Scientist: The target is a ferredoxin from the DPANN group.

Target sequence: MTIKIQHDRPNCIGCAACAAVAPEFWSMHEDGKSDLKNAKPAANGGTELEIEEKDFELNKSAAEACPVNVIRVFKNGEKIV

Starting minibinder: SNAVKEFDKWVDEVDEDDEENADVQAAEGAKIMAKMFGPKIGGKYADKVMKKPKKIKKAFIKVLKKNRKIIRKNF

Structure prediction before any mutation:
């Protein structure tokens, strides 16, 4: 079971909703955008992080809170949000 | 800007430990933030915050207060 988060950080608007939902995974950076903690670089200036199954629902909720839909969550390569 | 002044006033007045007023306080904060994002994105944002459980609304208030300087600087 592979669960992956992708964060399209360049298009993040800094609304802080993800940090409110999942503070263990998301924090606000000095530039006004959010950071996905411990994430590695991904395509187009974004970041990505593989997470455990137990953290899936929390980060799905964080993605759903994003008004510009820059957080994506994948389960075995299938985009769930 | 008027929205930034409203944000500062809201931050000074909210009580993140006030369980009974968490829904109202979070809704007010979200609406002020929404003005800074514009009507299209701001409307989605405010709606998403107001639909969240009270626990998350309390966390939202705390996160906005904690990151006051970052938010003000970028608007």
């Amino acid at each position: 079971m592979t669960i992956k988060i992708q964060h399209d950080r360049p298009n993040c608007i800094g609304c802080a909703a993800c940090a409110a939902v999942a503070p263990e995974f998301w924090s606000m950076h000095e530039d006004g955008k959010s950071d996905l903690k411990n994430a590695k670089p991904a395509a187009n200036g974004g970041t990505e992080l593989e997470i455990e199954e137990k953290d899936f629902e929390l980060n799905k909720s964080a993605a759903e809170a994003c008004p510009v839909n820059v957080i994506r969550v994948f389960k075995n390569g299938e985009k769930i949000v | 800007s008027n929205a930034v002044k409203e944000f500062d006033k809201w931050v000074d007045e909210v009580d993140e430990d006030d369980e009974e007023n968490a829904d109202v306080q979070a809704a007010e904060g979200a609406k002020i933030m929404a003005k800074m994002f514009g009507p299209k994105i701001g409307g989605k944002y405010a709606d998403k915050v107001m639909k969240k459980p009270k626990k998350i609304k309390k966390a939202f208030i705390k996160v906005l207060k904690k990151n006051r300087k970052i938010i003000r600087k970028n608007f």

All structures and binding changes here are computed predictions, unconfirmed by measurement.

The first trial gives the binder leucine in place of both Phe37 and Val63, and tryptophan in place of Leu64. Would it outcompete its parent, the starting design?

Colleague: No, it is predicted to lose badly, with no reliable pose. In the parent, Phe37 rests on target Ile13 and Cys15, Val63 meets target Ala19 and Ala20, and Leu64 grazes target Ala16. All three stay hydrophobic, so shape may matter.

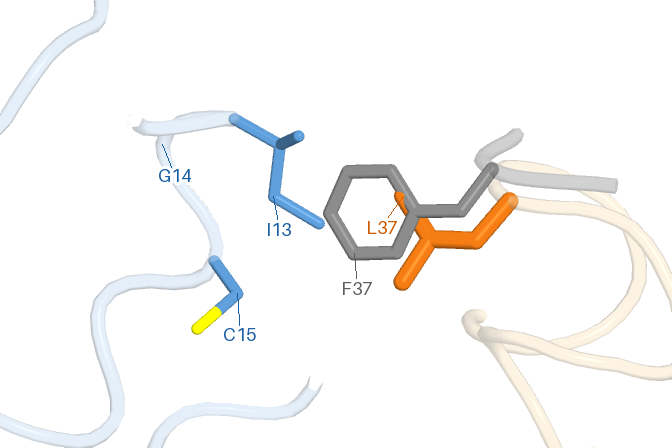
Leucine (orange) in place of Phe37 (gray), overlaid on the parent's pose beside target Ile13, Gly14 and Cys15 (blue). Dashes in these pictures mark polar contacts in a single prediction; a bond that most other predictions lack is treated as absent in the text.

Scientist: Say whether binding rises with methionine in place of Ile41, leucine in place of Tyr45 and serine in place of Asn74.

Colleague: It doesn't; predicted binding falls steeply, and placement is uncertain. The parent's Ile41 covers target Pro67 and Val68, and its Asn74 touches target Gly32. Its Tyr45 hydrogen-bonds to the backbone of target Cys15, which leucine's side chain cannot do.

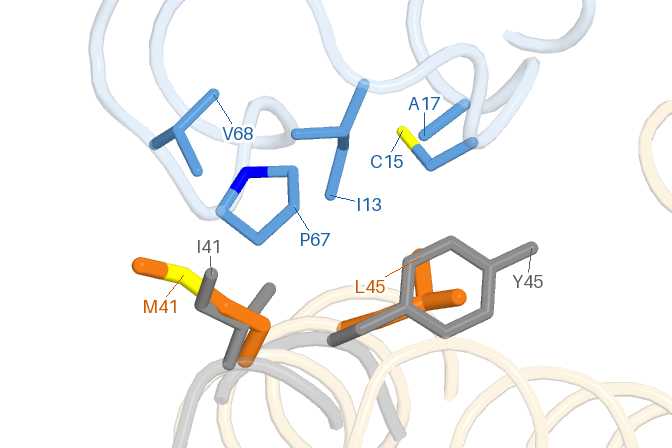
Leucine in place of Tyr45 and methionine in place of Ile41, near target Cys15, Pro67 and Val68.

Scientist: Is binding unchanged with alanine in place of Met33, glutamine in place of Lys48 and tyrosine in place of Phe60?

Colleague: No, modelled binding drops sharply, leaving no trustworthy pose. The parent's Lys48 lies along target Ala65, Cys66 and Pro67 and hydrogen-bonds to the target's Glu64 backbone. Glutamine may lack that reach, though the other edits could contribute.

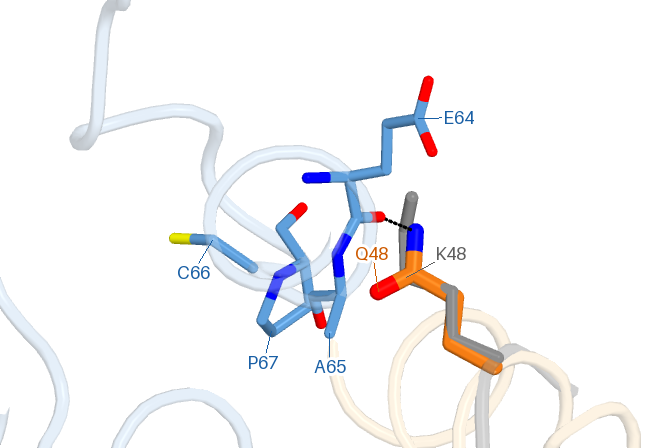
Glutamine in place of Lys48, near target Glu64 through Pro67.

Scientist: Describe the effect of glycine in place of Ala59 and valine in place of Ile70.

Colleague: Decline, predicted to be large, with docking unresolved. Both edits trim contacting side chains: binder Ala59 meets target Ala20, and binder Ile70 spans target Met28, His29 and Glu30.

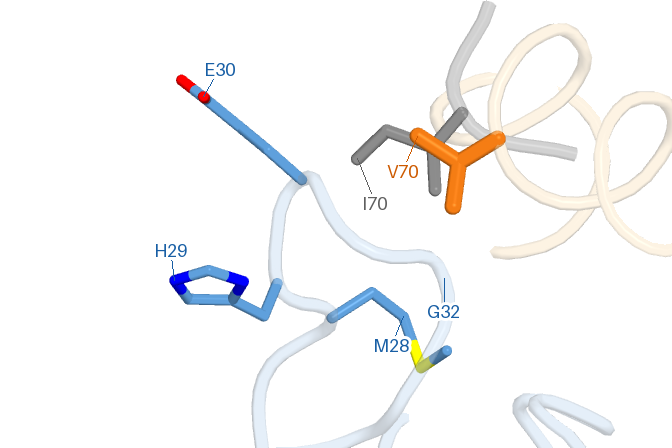
Valine in place of Ile70, near target Met28, His29 and Glu30.

Scientist: Would those same two edits, plus phenylalanine in place of Lys52, outcompete the parent?

Colleague: Yes, by a wide predicted margin, and all three carry forward. Binder loop position 52 trades a hydrogen bond to target Ser61 for packing against target Val21 and Ala65. Only this edit differs from the previous trial, suggesting that covering that nonpolar patch drives the gain. Binder Gly59 hardly reaches target Ala20, while binder Val70 meets target His29, Glu30 and Gly32.

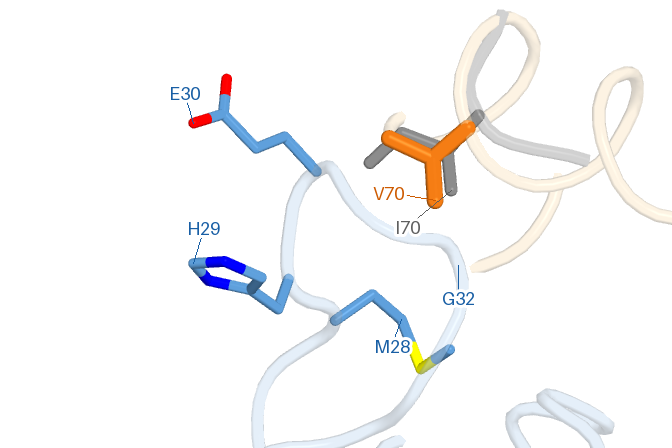
Valine in place of Ile70, beside target Met28, His29, Glu30 and Gly32.

Scientist: Say whether aspartate in place of Ile41 and valine in place of Lys44 raise binding over this new parent.

Colleague: They don't; they greatly lower it in the prediction. Binder Val44 gains contact with target Pro67, but binder Asp41 loses it, keeping only target Val68. A short, charged side chain probably suits this hydrophobic surface poorly.

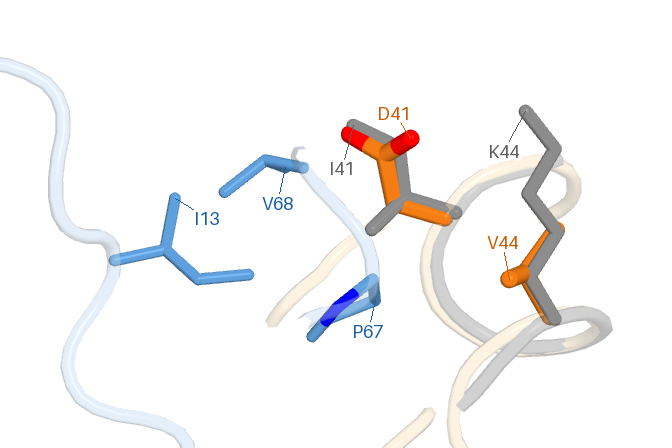
Aspartate in place of Ile41 and valine in place of Lys44, near target Pro67 and Val68.

Scientist: Does binding stay the same with glutamate in place of Ile41, methionine in place of Phe52 and asparagine in place of Val63?

Colleague: No, it is expected to fall a long way, and no dependable pose emerges. The binder gives up its loop's aromatic ring and turns two nonpolar contact residues polar; any of these could hurt.

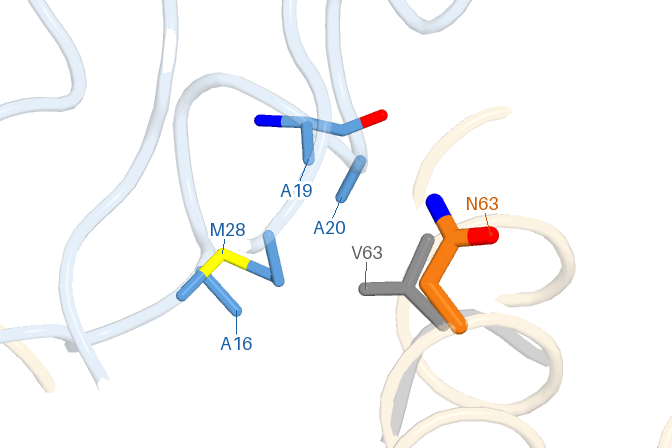
Asparagine in place of Val63, overlaid on the parent's pose near target Ala19 and Ala20.

Scientist: What follows from glutamate in place of Phe37, phenylalanine in place of Tyr45 and valine in place of Ile56?

Colleague: Decline, a steep one as computed, with no settled placement. The edits put charge where the parent meets target Ile13, remove the hydroxyl that bonds to target Cys15, and shorten a side chain touching target Val21.

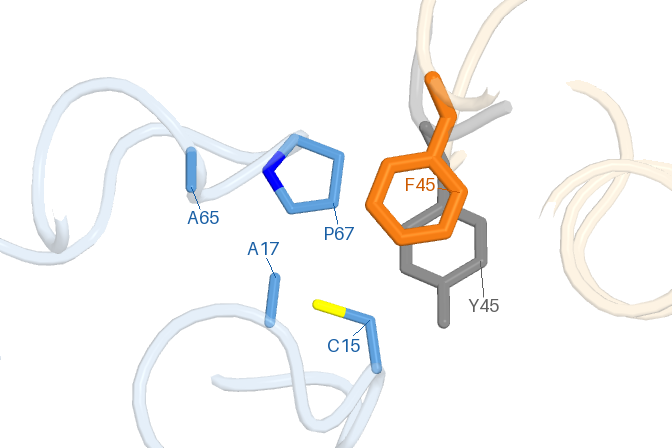
Phenylalanine in place of Tyr45, near target Cys15 and Pro67.

Scientist: Would a variant with asparagine in place of Asp18 and leucine in place of Ala46 outcompete the parent?

Colleague: Yes, it is predicted to, and it becomes the parent. Neither binder position touches the target steadily, before or after, so contacts don't explain the gain.

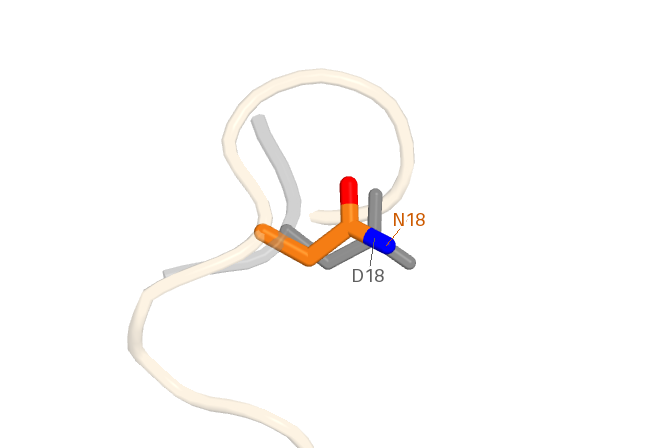
Asparagine in place of Asp18, with no target residue close enough to draw.

Scientist: Say whether glutamine in place of Phe52 and arginine in place of Ile71 raise binding.

Colleague: They don't; computed binding is much lower. Binder Arg71 gains a hydrogen bond to the backbone of target Gly14, but binder Gln52 only brushes target Val21 and Ala65, and binder Lys73 loses its bond to target Glu30. The new bond apparently cannot offset those losses.

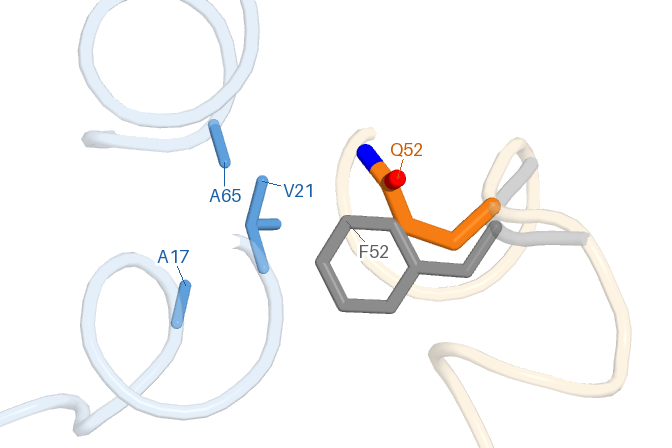
Glutamine in place of Phe52, near target Ala17, Val21 and Ala65.

Scientist: Is binding unchanged with phenylalanine in place of both Tyr45 and Lys48, and isoleucine in place of Phe52?

Colleague: No, predicted binding plunges. Both new rings pack against the target, but the hydrogen bonds to its Cys15 and Glu64 disappear. Binder Ile52 makes no steady contact, so hydrophobicity alone may not suffice there.

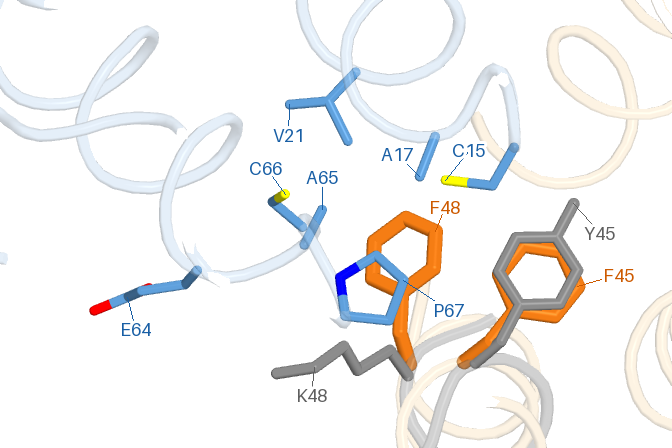
Phenylalanine in place of Lys48 and Tyr45, near target Cys15, Val21, Ala65 and Pro67.

Scientist: Give me a verdict on phenylalanine in place of Tyr45 with serine in place of Phe52.

Colleague: Decline, modelled as severe, without a convincing pose. The binder loses both the hydroxyl facing target Cys15 and the ring covering target Val21 and Ala65, and their effects can't be separated.

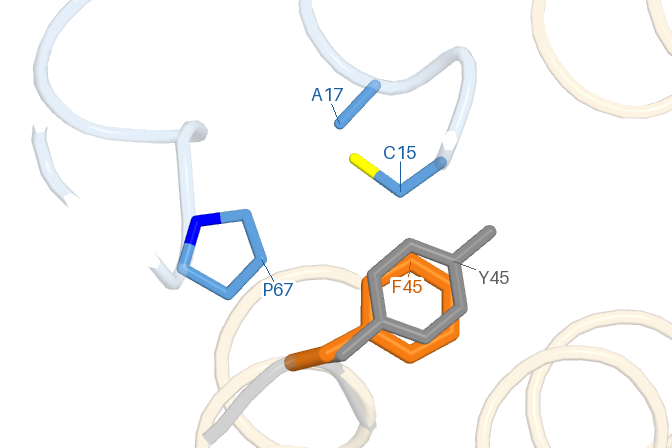
Phenylalanine in place of Tyr45, overlaid on the parent's pose near target Cys15, Ala17 and Pro67.

Scientist: Would isoleucine in place of Phe37, glutamate in place of Lys48 and valine in place of Ile56 beat the parent?

Colleague: No, that variant is expected to lose, though less heavily. Binder Ile37 keeps target Ile13 but loses Cys15. Binder Glu48 keeps only target Ala65; unlike lysine, its carboxylate cannot donate a hydrogen bond to the backbone. Binder Val56 adds contact with target Ala20.

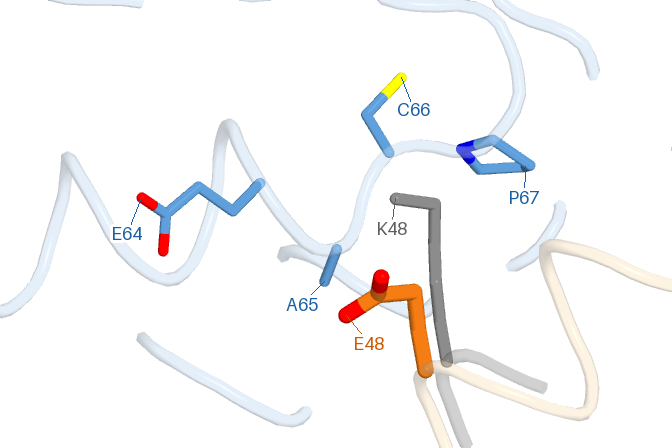
Glutamate in place of Lys48, near target Glu64 through Pro67.

Scientist: Say whether binding rises with lysine in place of Phe37, glutamate in place of Ile41 and isoleucine in place of Tyr45.

Colleague: It doesn't; the prediction is far weaker binding. Binder Lys37 bonds to the backbone of target Ile13, but binder Glu41 leaves target Pro67 and Val68, and binder Ile45 packs without tyrosine's hydrogen bond.

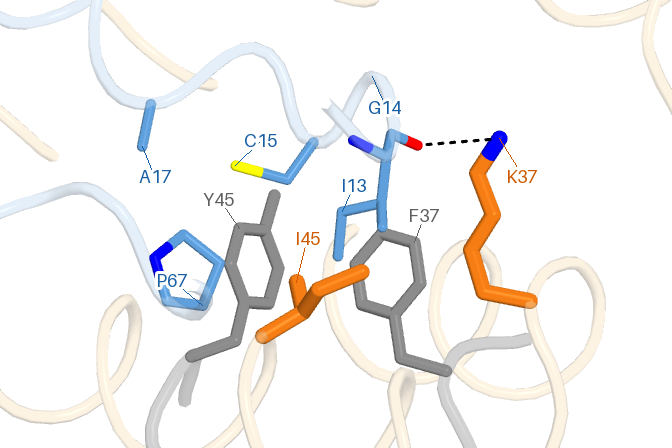
Isoleucine in place of Tyr45 and lysine in place of Phe37, near target Ile13, Cys15 and Pro67.

Scientist: Do the same edits at 37 and 45 leave binding unchanged when combined instead with threonine in place of Ile56?

Colleague: No, computed binding again falls sharply. Binder Thr56 touches target Ala20 and Val21, but binder Ile41, though unedited, loses target Pro67 and Val68. Its packing may depend on the neighbouring aromatic rings.

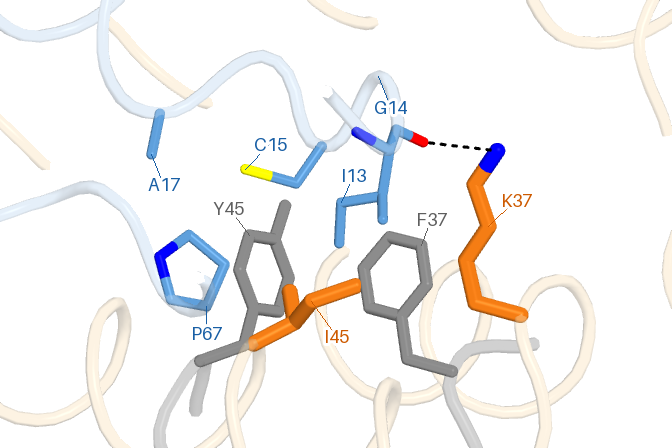
Isoleucine in place of Tyr45 and lysine in place of Phe37, beside target Ile13, Gly14, Cys15 and Pro67.

Scientist: What verdict describes glutamate in place of Ile41, threonine in place of Ile56 and asparagine in place of Val63?

Colleague: Decline, large by prediction, with the binder's position unclear. In the parent these residues cover target Pro67, Val68, Val21 and Ala19. Polar replacements would probably shed water there for little return.

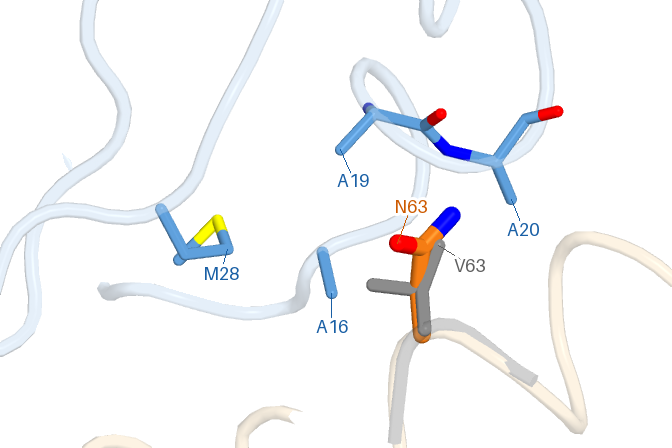
Asparagine in place of Val63, near target Ala16, Ala19 and Ala20.

Scientist: Would glycine in place of Met33, alanine in place of Ile41 and proline in place of Leu64 outcompete the parent?

Colleague: No, a heavy loss is predicted, with no credible pose. The edits strip packing from target Cys15, Pro67 and Val68, and glycine and proline may also destabilize the binder's helices.

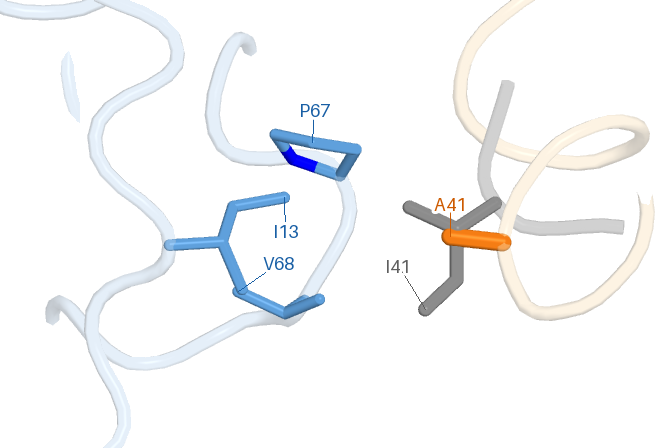
Alanine in place of Ile41, overlaid on the parent's pose near target Ile13, Pro67 and Val68.

Scientist: Say whether glutamate in place of Asp23 and arginine in place of Phe37 raise binding.

Colleague: They don't; modelled binding is far lower and the docking doubtful. The parent's Asp23 has no steady target contact, so the likelier cause is swapping a ring for a charge beside target Ile13 and Cys15, though that edit isn't isolated.

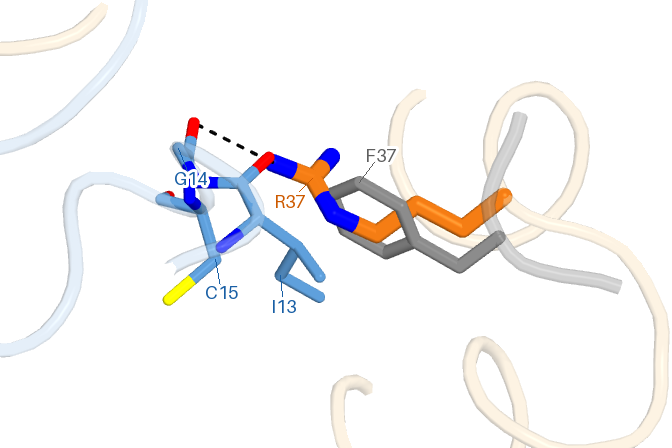
Arginine in place of Phe37, near target Ile13, Gly14 and Cys15.

Scientist: Is binding unchanged with isoleucine in place of Tyr45, valine in place of Phe60 and phenylalanine in place of Val70?

Colleague: No, it is expected to drop greatly, and the pose is unresolved. The binder loses the hydroxyl facing target Cys15 and the ring on target Ala20, while its new ring might crowd the target loop around Glu30.

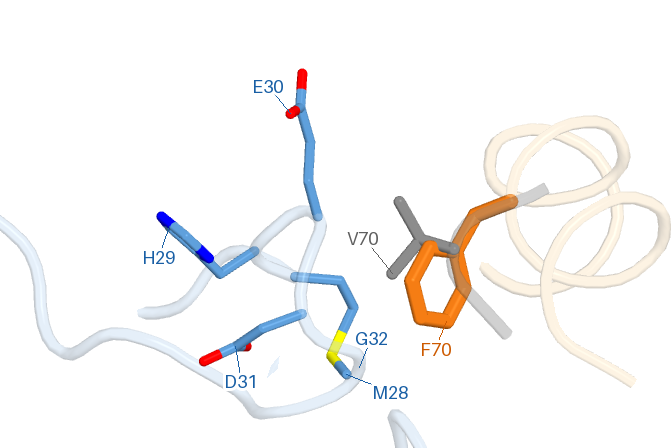
Phenylalanine in place of Val70, near target Met28 through Gly32.

Scientist: Which design is best overall?

Colleague: The one carrying Asn18, Leu46, Phe52, Gly59 and Val70. It is predicted to bind far better than the start, with a confidently modelled interface.

Its sequence: SNAVKEFDKWVDEVDEDNEENADVQAAEGAKIMAKMFGPKIGGKYLDKVMKFPKKIKKGFIKVLKKNRKVIRKNF

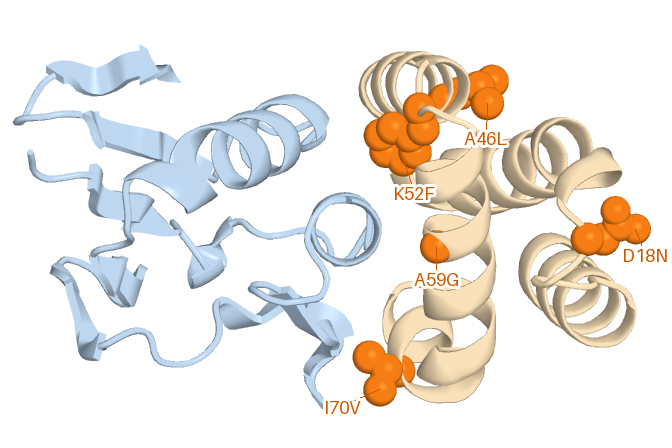
The final complex, with the target pale blue, the binder pale orange and side chains that differ from the start as orange spheres.

Scientist: What does this target want from a binder?

Colleague: The predictions favor well-fitted nonpolar packing combined with hydrogen bonds to the target's backbone. The clearest evidence is for phenylalanine at binder position 52, over target Val21 and Ala65.

The other preferences are inferred from grouped edits. They favor the binder's aromatic Phe37 on target Ile13 and Cys15, its branched Ile41 on target Pro67 and Val68, and its nonpolar Ile56, Phe60 and Val63 along target Ala19 through Val21. Binder Tyr45 and Lys48 both pack and donate hydrogen bonds, to target Cys15 and Glu64 respectively. Beside the compact Val70, binder Lys73 and Asn74 add bonds to target Glu30 and Gly32.

The predictions disfavor variants with charge at binder positions 37 or 41, or without the ring at 52, the tyrosine at 45 or the lysine at 48, even when new contacts form elsewhere.